Minibinder mutants against a Paenibacillaceae FeS cluster biogenesis domain-containing protein

The target was an FeS cluster biogenesis domain-containing protein from Paenibacillaceae.

Target sequence: MKLVIEPDAARWYKQELGLVEGDQLRVFVRLGGCGSVQPGLSLGIMKDESRSPGLREVAEGLVFFMEEDQLWYLDGKELHLIYDALEQEAVLEVRG

Starting binder sequence: MGKEEKRRKHEEYMVRLRALVAAGDNEGILRLLEEFHEELFGEDPKSPDGGMARTIIDNFRESHDTVNLLKAMESLHDRMFGN

The two are predicted to dock like this:
């Protein structure tokens, strides 16, 4: 189980949210979304500071993390943040 | 509490939950969900299943998204009992 961040996706977030070196981004579970890994649930990303990170990855000077108490969502799989050039946005994908 | 008893309890809570959703009673839903969490996960609230339930409840408190609440509670059932 790991977190993989594409540089283009990290740059997208850095630009989109006006972030600076060292800023942290929380990947979190929320109600909502369609056709997802867990029906009724999906993932979001927000600027926030880690408390008890289970997964952590640095890309483009940004710290991406997911708290240990939400790793059940991944069910042992990998979480990838990729840049979708067609939609011109970063997207999360659970792979495994 | 054993796995079969948890399954039966979860299913009983789902019947009560659907009735409250149909009534539009968000306060009642929250009270029911907290009762559910305490009864099924009170001995180990930080287990993966207890954490999933807590995530669902806390998100419902802020969103009142009953459609995704019902879907997420079914996902919890499937995780707990292996559908």
């Amino acid at each position: 189980m790991k977190l993989v961040i594409e540089p283009d996706a990290a740059r997208w977030y850095k630009q989109e949210l006006g972030l600076v070196e060292g800023d942290q981004l929380r990947v979190f579970v929320r109600l909502g979304g369609c056709g997802s890994v867990q029906p009724g649930l999906s993932l979001g990303i927000m600027k926030d500071e880690s408390r008890s990170p289970g997964l952590r990855e640095v890309a483009e000077g940004l710290v991406f993390f997911m708290e240990e108490d939400q790793l059940w969502y991944l069910d042992g799989k990998e979480l990838h943040l990729i840049y979708d050039a067609l939609e011109q946005e970063a997207v999360l994908e659970v792979r495994g | 509490m054993g796995k079969e008893e948890k399954r039966r309890k979860h299913e009983e809570y789902m019947v009560r939950l659907r009735a409250l959703v149909a009534a539009g009673d968000n306060e009642g839903i929250l009270r029911l969900l907290e009762e559910f969490h305490e009864e099924l996960f009170g001995e180990d609230p930080k287990s993966p299943d207890g954490g999933m339930a807590r995530t669902i409840i806390d998100n419902f408190r802020e969103s009142h998204d009953t459609v995704n609440l019902l879907k997420a509670m079914e996902s919890l059932h499937d995780r707990m009992f292996g559908n």

All structures and binding outcomes here were computed, and none was measured in an assay.

The first mutant, S75L, replaced a serine on binder helix 4 that hydrogen-bonded to the backbone of target P39. Placed in the starting sequence, the initial working design, it shifted predicted binding very unfavorably. The leucine lay against target Q38 and P39, while binder A72 lost contact with target G40. Nonpolar bulk was probably a poor substitute for the hydrogen bond.

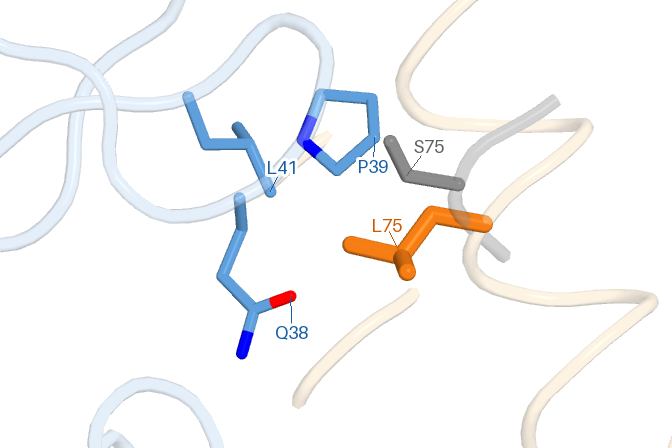
S75L beside target Q38, P39 and L41, with the old side chain gray, the new one orange and target residues blue. In every panel, a dashed line is a polar contact in that particular model; only those that persist from model to model count as bonds in the text.

F60M changed a helix 3 residue that only grazed target L31. With it introduced, the predicted verdict was essentially no change, and F60 stayed. Methionine grazed L31 too, suggesting that either hydrophobic side chain could serve.

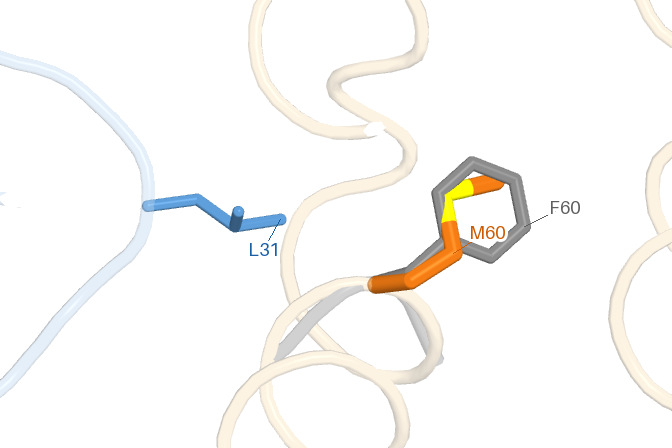
F60M beside target L31.

M52L, F60E and N68T came together. Binder M52, on helix 3, rested on target W72, F60 brushed target L31, and N68, on helix 4, covered target L31, G32 and G40. Against the working design, the computed outcome was a large loss. No reliable bound pose emerged. A charge beside L31 may have hurt, but no mutation could be singled out.

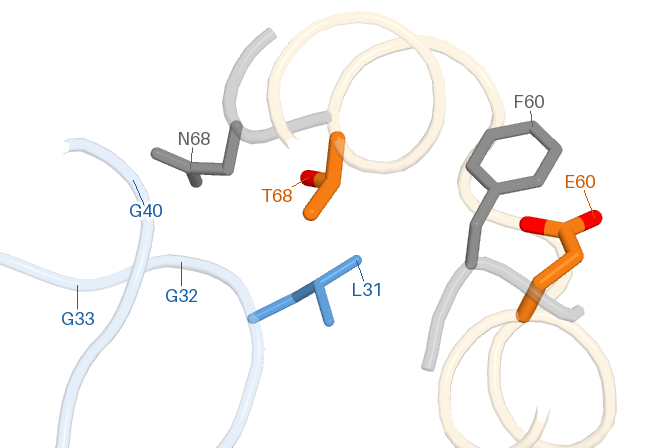
N68T and F60E near target L31, G32, G33 and G40.

In the mutant combining P48I, K71L and A72R, the original helix 3 proline had skimmed target W72. On helix 4, the lysine had met target G40, and the alanine both G40 and L41. These mutations moved predicted binding sharply downward, and the binder could not be placed with confidence. Arginine may have been too large for the alanine's space.

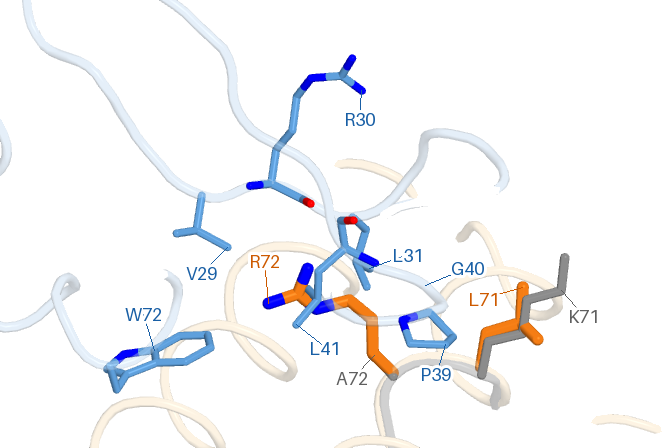
A72R and K71L laid onto the working design's pose, near target L31, P39, G40 and L41.

I56L altered a helix 3 residue at the fringe of target L31 and L41, while A72Y replaced the alanine facing target G40 and L41. The modelled verdict was severe impairment. The pose was uncertain, so crowding by the tyrosine ring remained only a plausible cause.

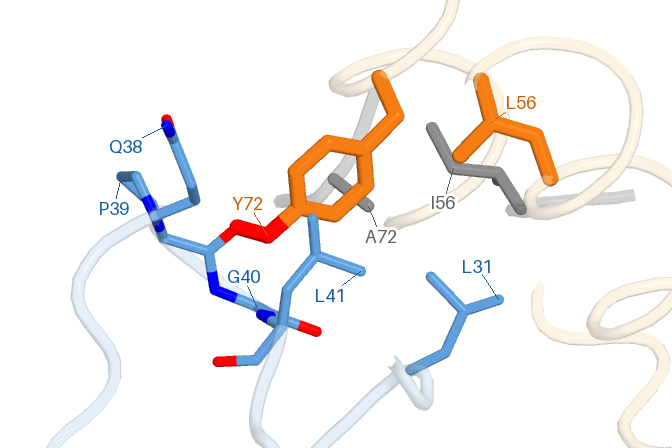
A72Y and I56L near target L31, G40 and L41.

N59Q lengthened a helix 3 residue that lay against target R30 and L31 and hydrogen-bonded to the L31 backbone. A72L accompanied it, opposite target G40 and L41. The predicted result was a heavy loss, with no dependable pose. Either larger side chain could have held the helices away from the target.

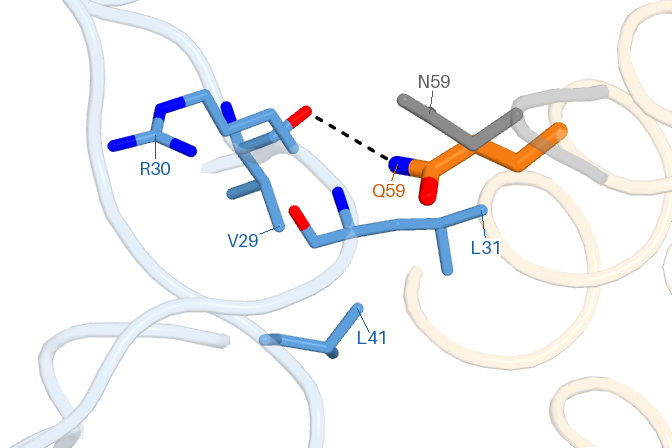
N59Q near target V29, R30, L31 and L41.

P48L and R79W replaced two binder residues that lightly touched target W72, with R79, on helix 4, also grazing target D75. In the working design, they shifted predicted binding unfavorably. The new tryptophan settled against W72 and the leucine stayed peripheral, so the contacts did not explain the decline.

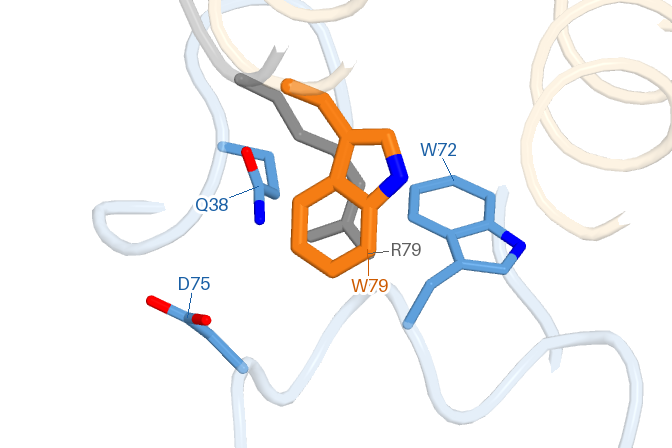
R79W near target Q38, W72 and D75.

E11D on helix 1 and D78R on helix 4 changed residues with no consistent target contact. The computed verdict was improvement, and both entered the working design. Binder D11 still made no lasting contact, while R78 just reached target P39. Altered charge may have helped, but the contacts offered little explanation and neither mutation was tested alone.

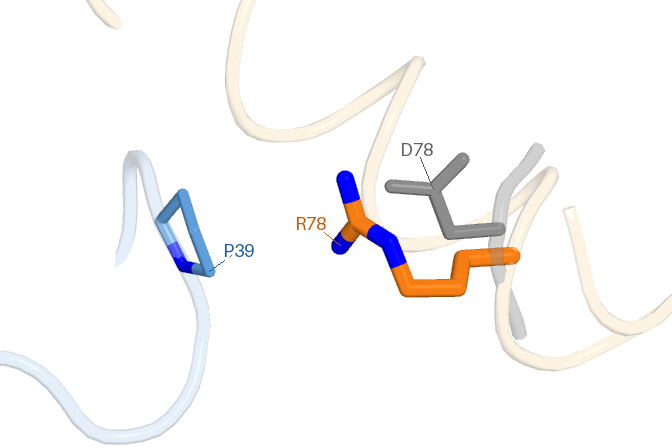
D78R beside target P39.

N59S shortened the residue that met target R30 and L31 and bonded to the L31 backbone. Relative to the working design, the predicted outcome was a gain, and it was carried forward. Serine preserved those interactions, while binder F60 and loop residue D65 now rested on target L31. The shorter side chain probably allowed a closer approach without sacrificing the hydrogen bond.

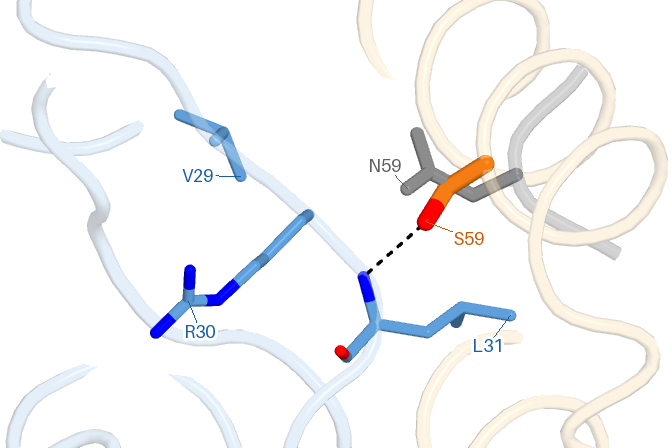
N59S near target V29, R30 and L31.

M52Q, L69H and K71R changed the methionine on target W72, a helix 4 leucine skimming target L31, and the lysine on target G40. Together they pushed predicted binding far down and left no trustworthy pose. Making two hydrophobic positions more polar was a possible cause.

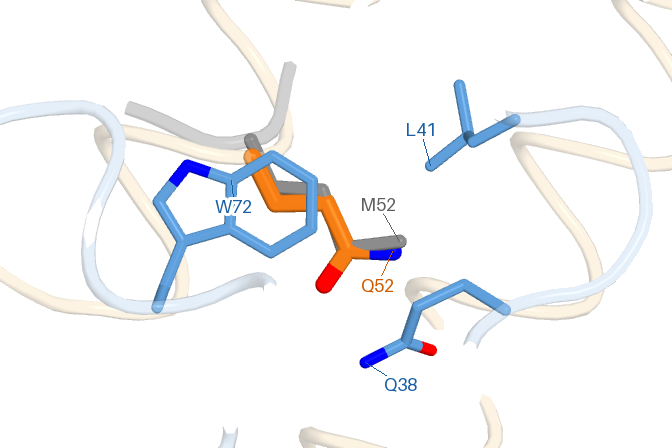
M52Q near target Q38, L41 and W72.

P48L, at the edge of target W72, was next paired with A72E, opposite target G40 and L41. The predicted verdict was strong impairment, and the binding geometry was unresolved. Glutamate may have forced both bulk and charge against the nonpolar L41.

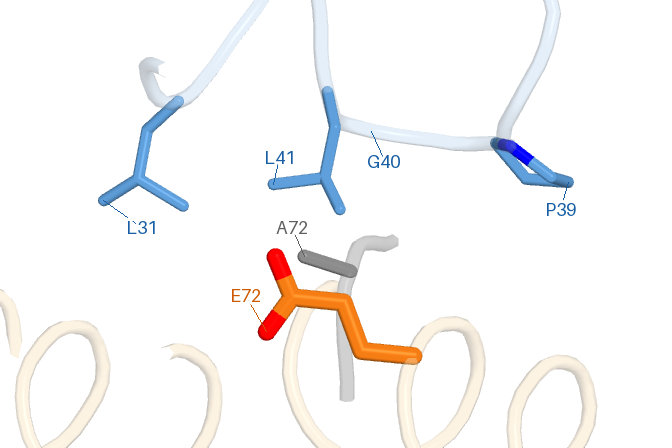
A72E near target L31, P39, G40 and L41.

M52Y, S63M and A72T replaced the methionine on target W72, a helix 3 serine brushing target L31, and the alanine on target G40 and L41. Compared with the working design, this was a large computed loss. No convincing pose was found, though the rigid tyrosine or branched threonine might have fitted poorly.

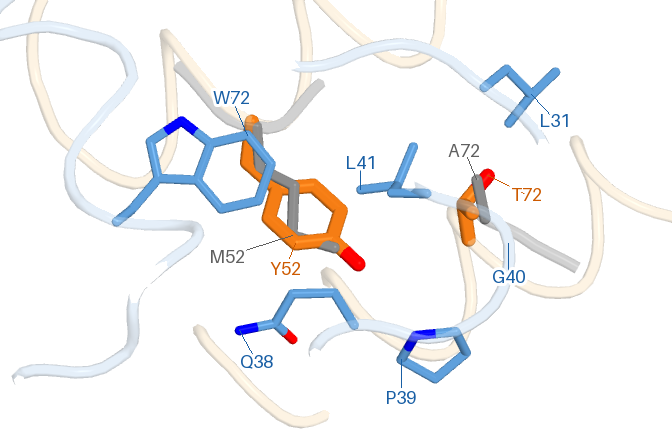
A72T and M52Y near target L31, G40, L41 and W72.

M52L and N68Q made conservative changes to the residue on target W72 and the one covering target L31, G32 and G40. They shifted modelled binding very unfavorably. Both kept their partners, and binder K71 and R79 gained contact with target P39 and W72, respectively. However, T55 on binder helix 3 lost its contacts with target V29 and W72, along with a hydrogen bond it had been making to target Q70. The altered shapes may have tilted the binder away from interactions that mattered more than those gained.

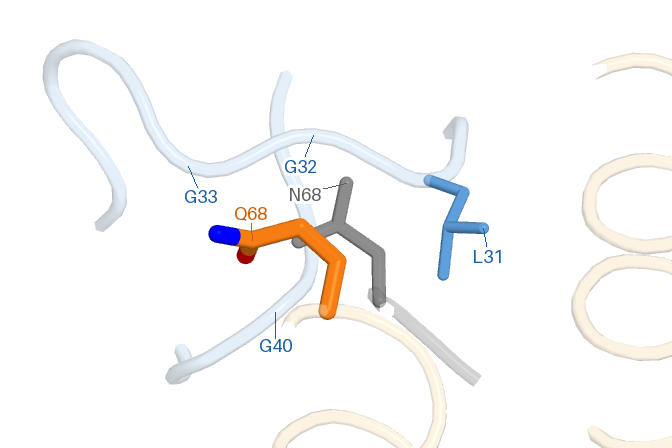
N68Q near target L31, G32, G33 and G40.

M52S shrank the side chain on target W72, while S59N restored asparagine beside target R30 and L31. With both introduced, the prediction was severe impairment, and no pose was credible. The reversion undid an earlier gain, and serine at position 52 probably covered the tryptophan poorly.

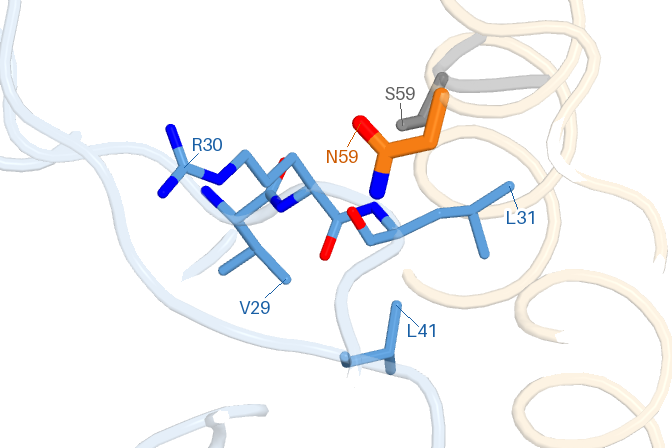
S59N laid onto the working design's pose, near target V29, R30, L31 and L41.

S59A, R78W and R79G replaced the serine bonded to target L31, an arginine grazing target P39, and another grazing target Q38 and W72. The predicted outcome was a steep loss. Alanine still touched L31 but gave up the hydrogen bond and the contact with target R30. Binder W78 and G79 found no steady partner, and binder T55 lost its bond to target Q70. Removing the serine hydroxyl likely contributed, although its effect was not isolated.

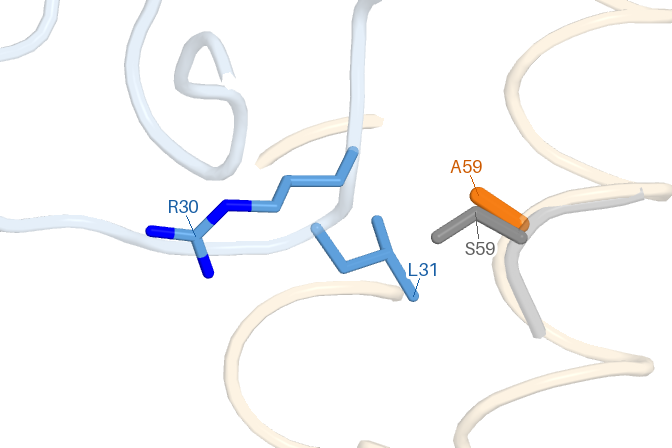
S59A beside target R30 and L31.

G51N, S63T and L69V changed a helix 3 glycine marginally in contact with target D69 and W72, and two residues at the edge of target L31. Placed in the working design, they shifted predicted binding favorably, and all were kept. Binder N51 now leaned on target D69, while binder T63 and V69 remained peripheral to L31. A polar side chain reaching the aspartate may have extended the interface, but the credit belonged to the set.

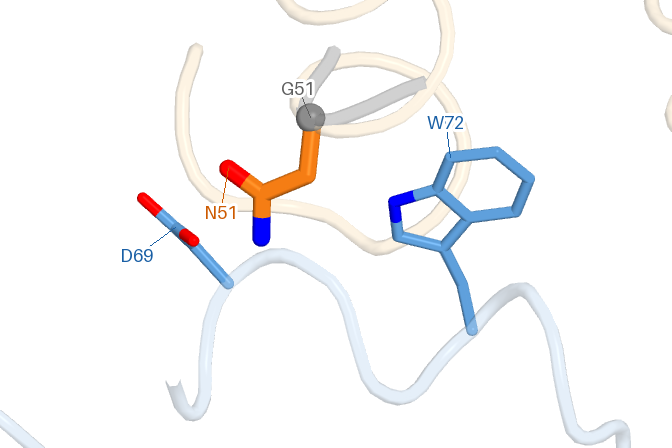
G51N beside target D69 and W72.

K71R alone changed the lysine lying against target G40. The computed verdict was no appreciable change, and lysine was retained. Arginine made the same contact, suggesting that either long, basic side chain fitted and that the earlier loss with M52Q and L69H owed more to those mutations.

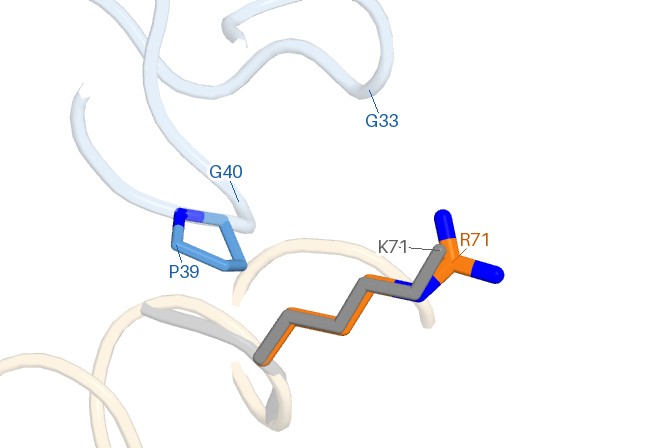
K71R near target G33, P39 and G40.

F60I and V69P changed one binder residue resting on target L31 and another brushing it. Against the working design, the predicted outcome was a large loss. Both contacts persisted, but binder D65 came away from target L31 and binder A72 from target G40. Proline may have distorted helix 4, though isoleucine could also have contributed.

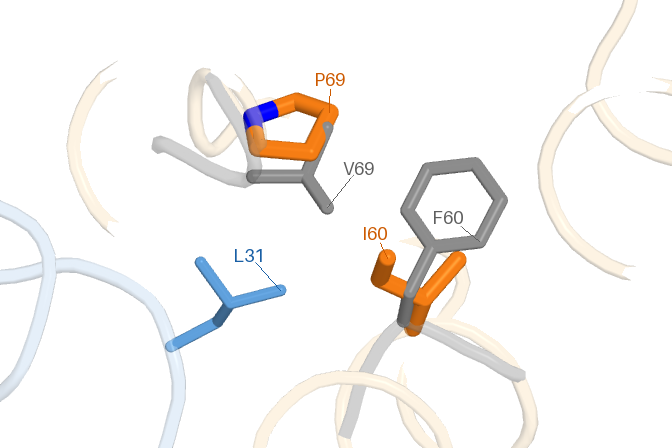
F60I and V69P beside target L31.

The best design overall carried E11D, G51N, N59S, S63T, L69V and D78R. It was predicted to bind far better than the start, with a confidently modelled interface.

Final binder sequence: MGKEEKRRKHDEYMVRLRALVAAGDNEGILRLLEEFHEELFGEDPKSPDGNMARTIIDSFRETHDTVNVLKAMESLHRRMFGN

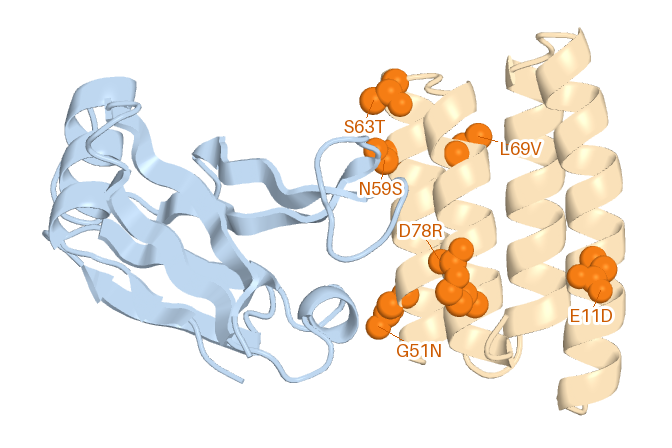
The final complex, with the target pale blue, the binder pale orange and side chains that differ from the start as orange spheres.

The predictions favored a close fit of binder helices 3 and 4 against target L31, the P39 to L41 stretch and W72. On helix 3, they preferred a small hydrogen-bonding serine at 59 for the target L31 backbone and a flexible, hydrophobic methionine at 52 for target W72. Binder T55, never mutated, bridged target V29, Q70 and W72. Binder F60 and D65 added cover on target L31, and binder N51 reached target D69. On helix 4, they favored compact N68 and A72 around target G40, lysine or arginine at 71, and serine at 75 for the target P39 backbone.

The predictions argued against trading either backbone hydrogen bond for a nonpolar side chain, and against proline at binder position 69. Every mutant that enlarged binder A72 or replaced binder M52 or N68 was also predicted to bind far worse, although each carried other mutations, so those preferences were less firmly established than the serines at 59 and 75.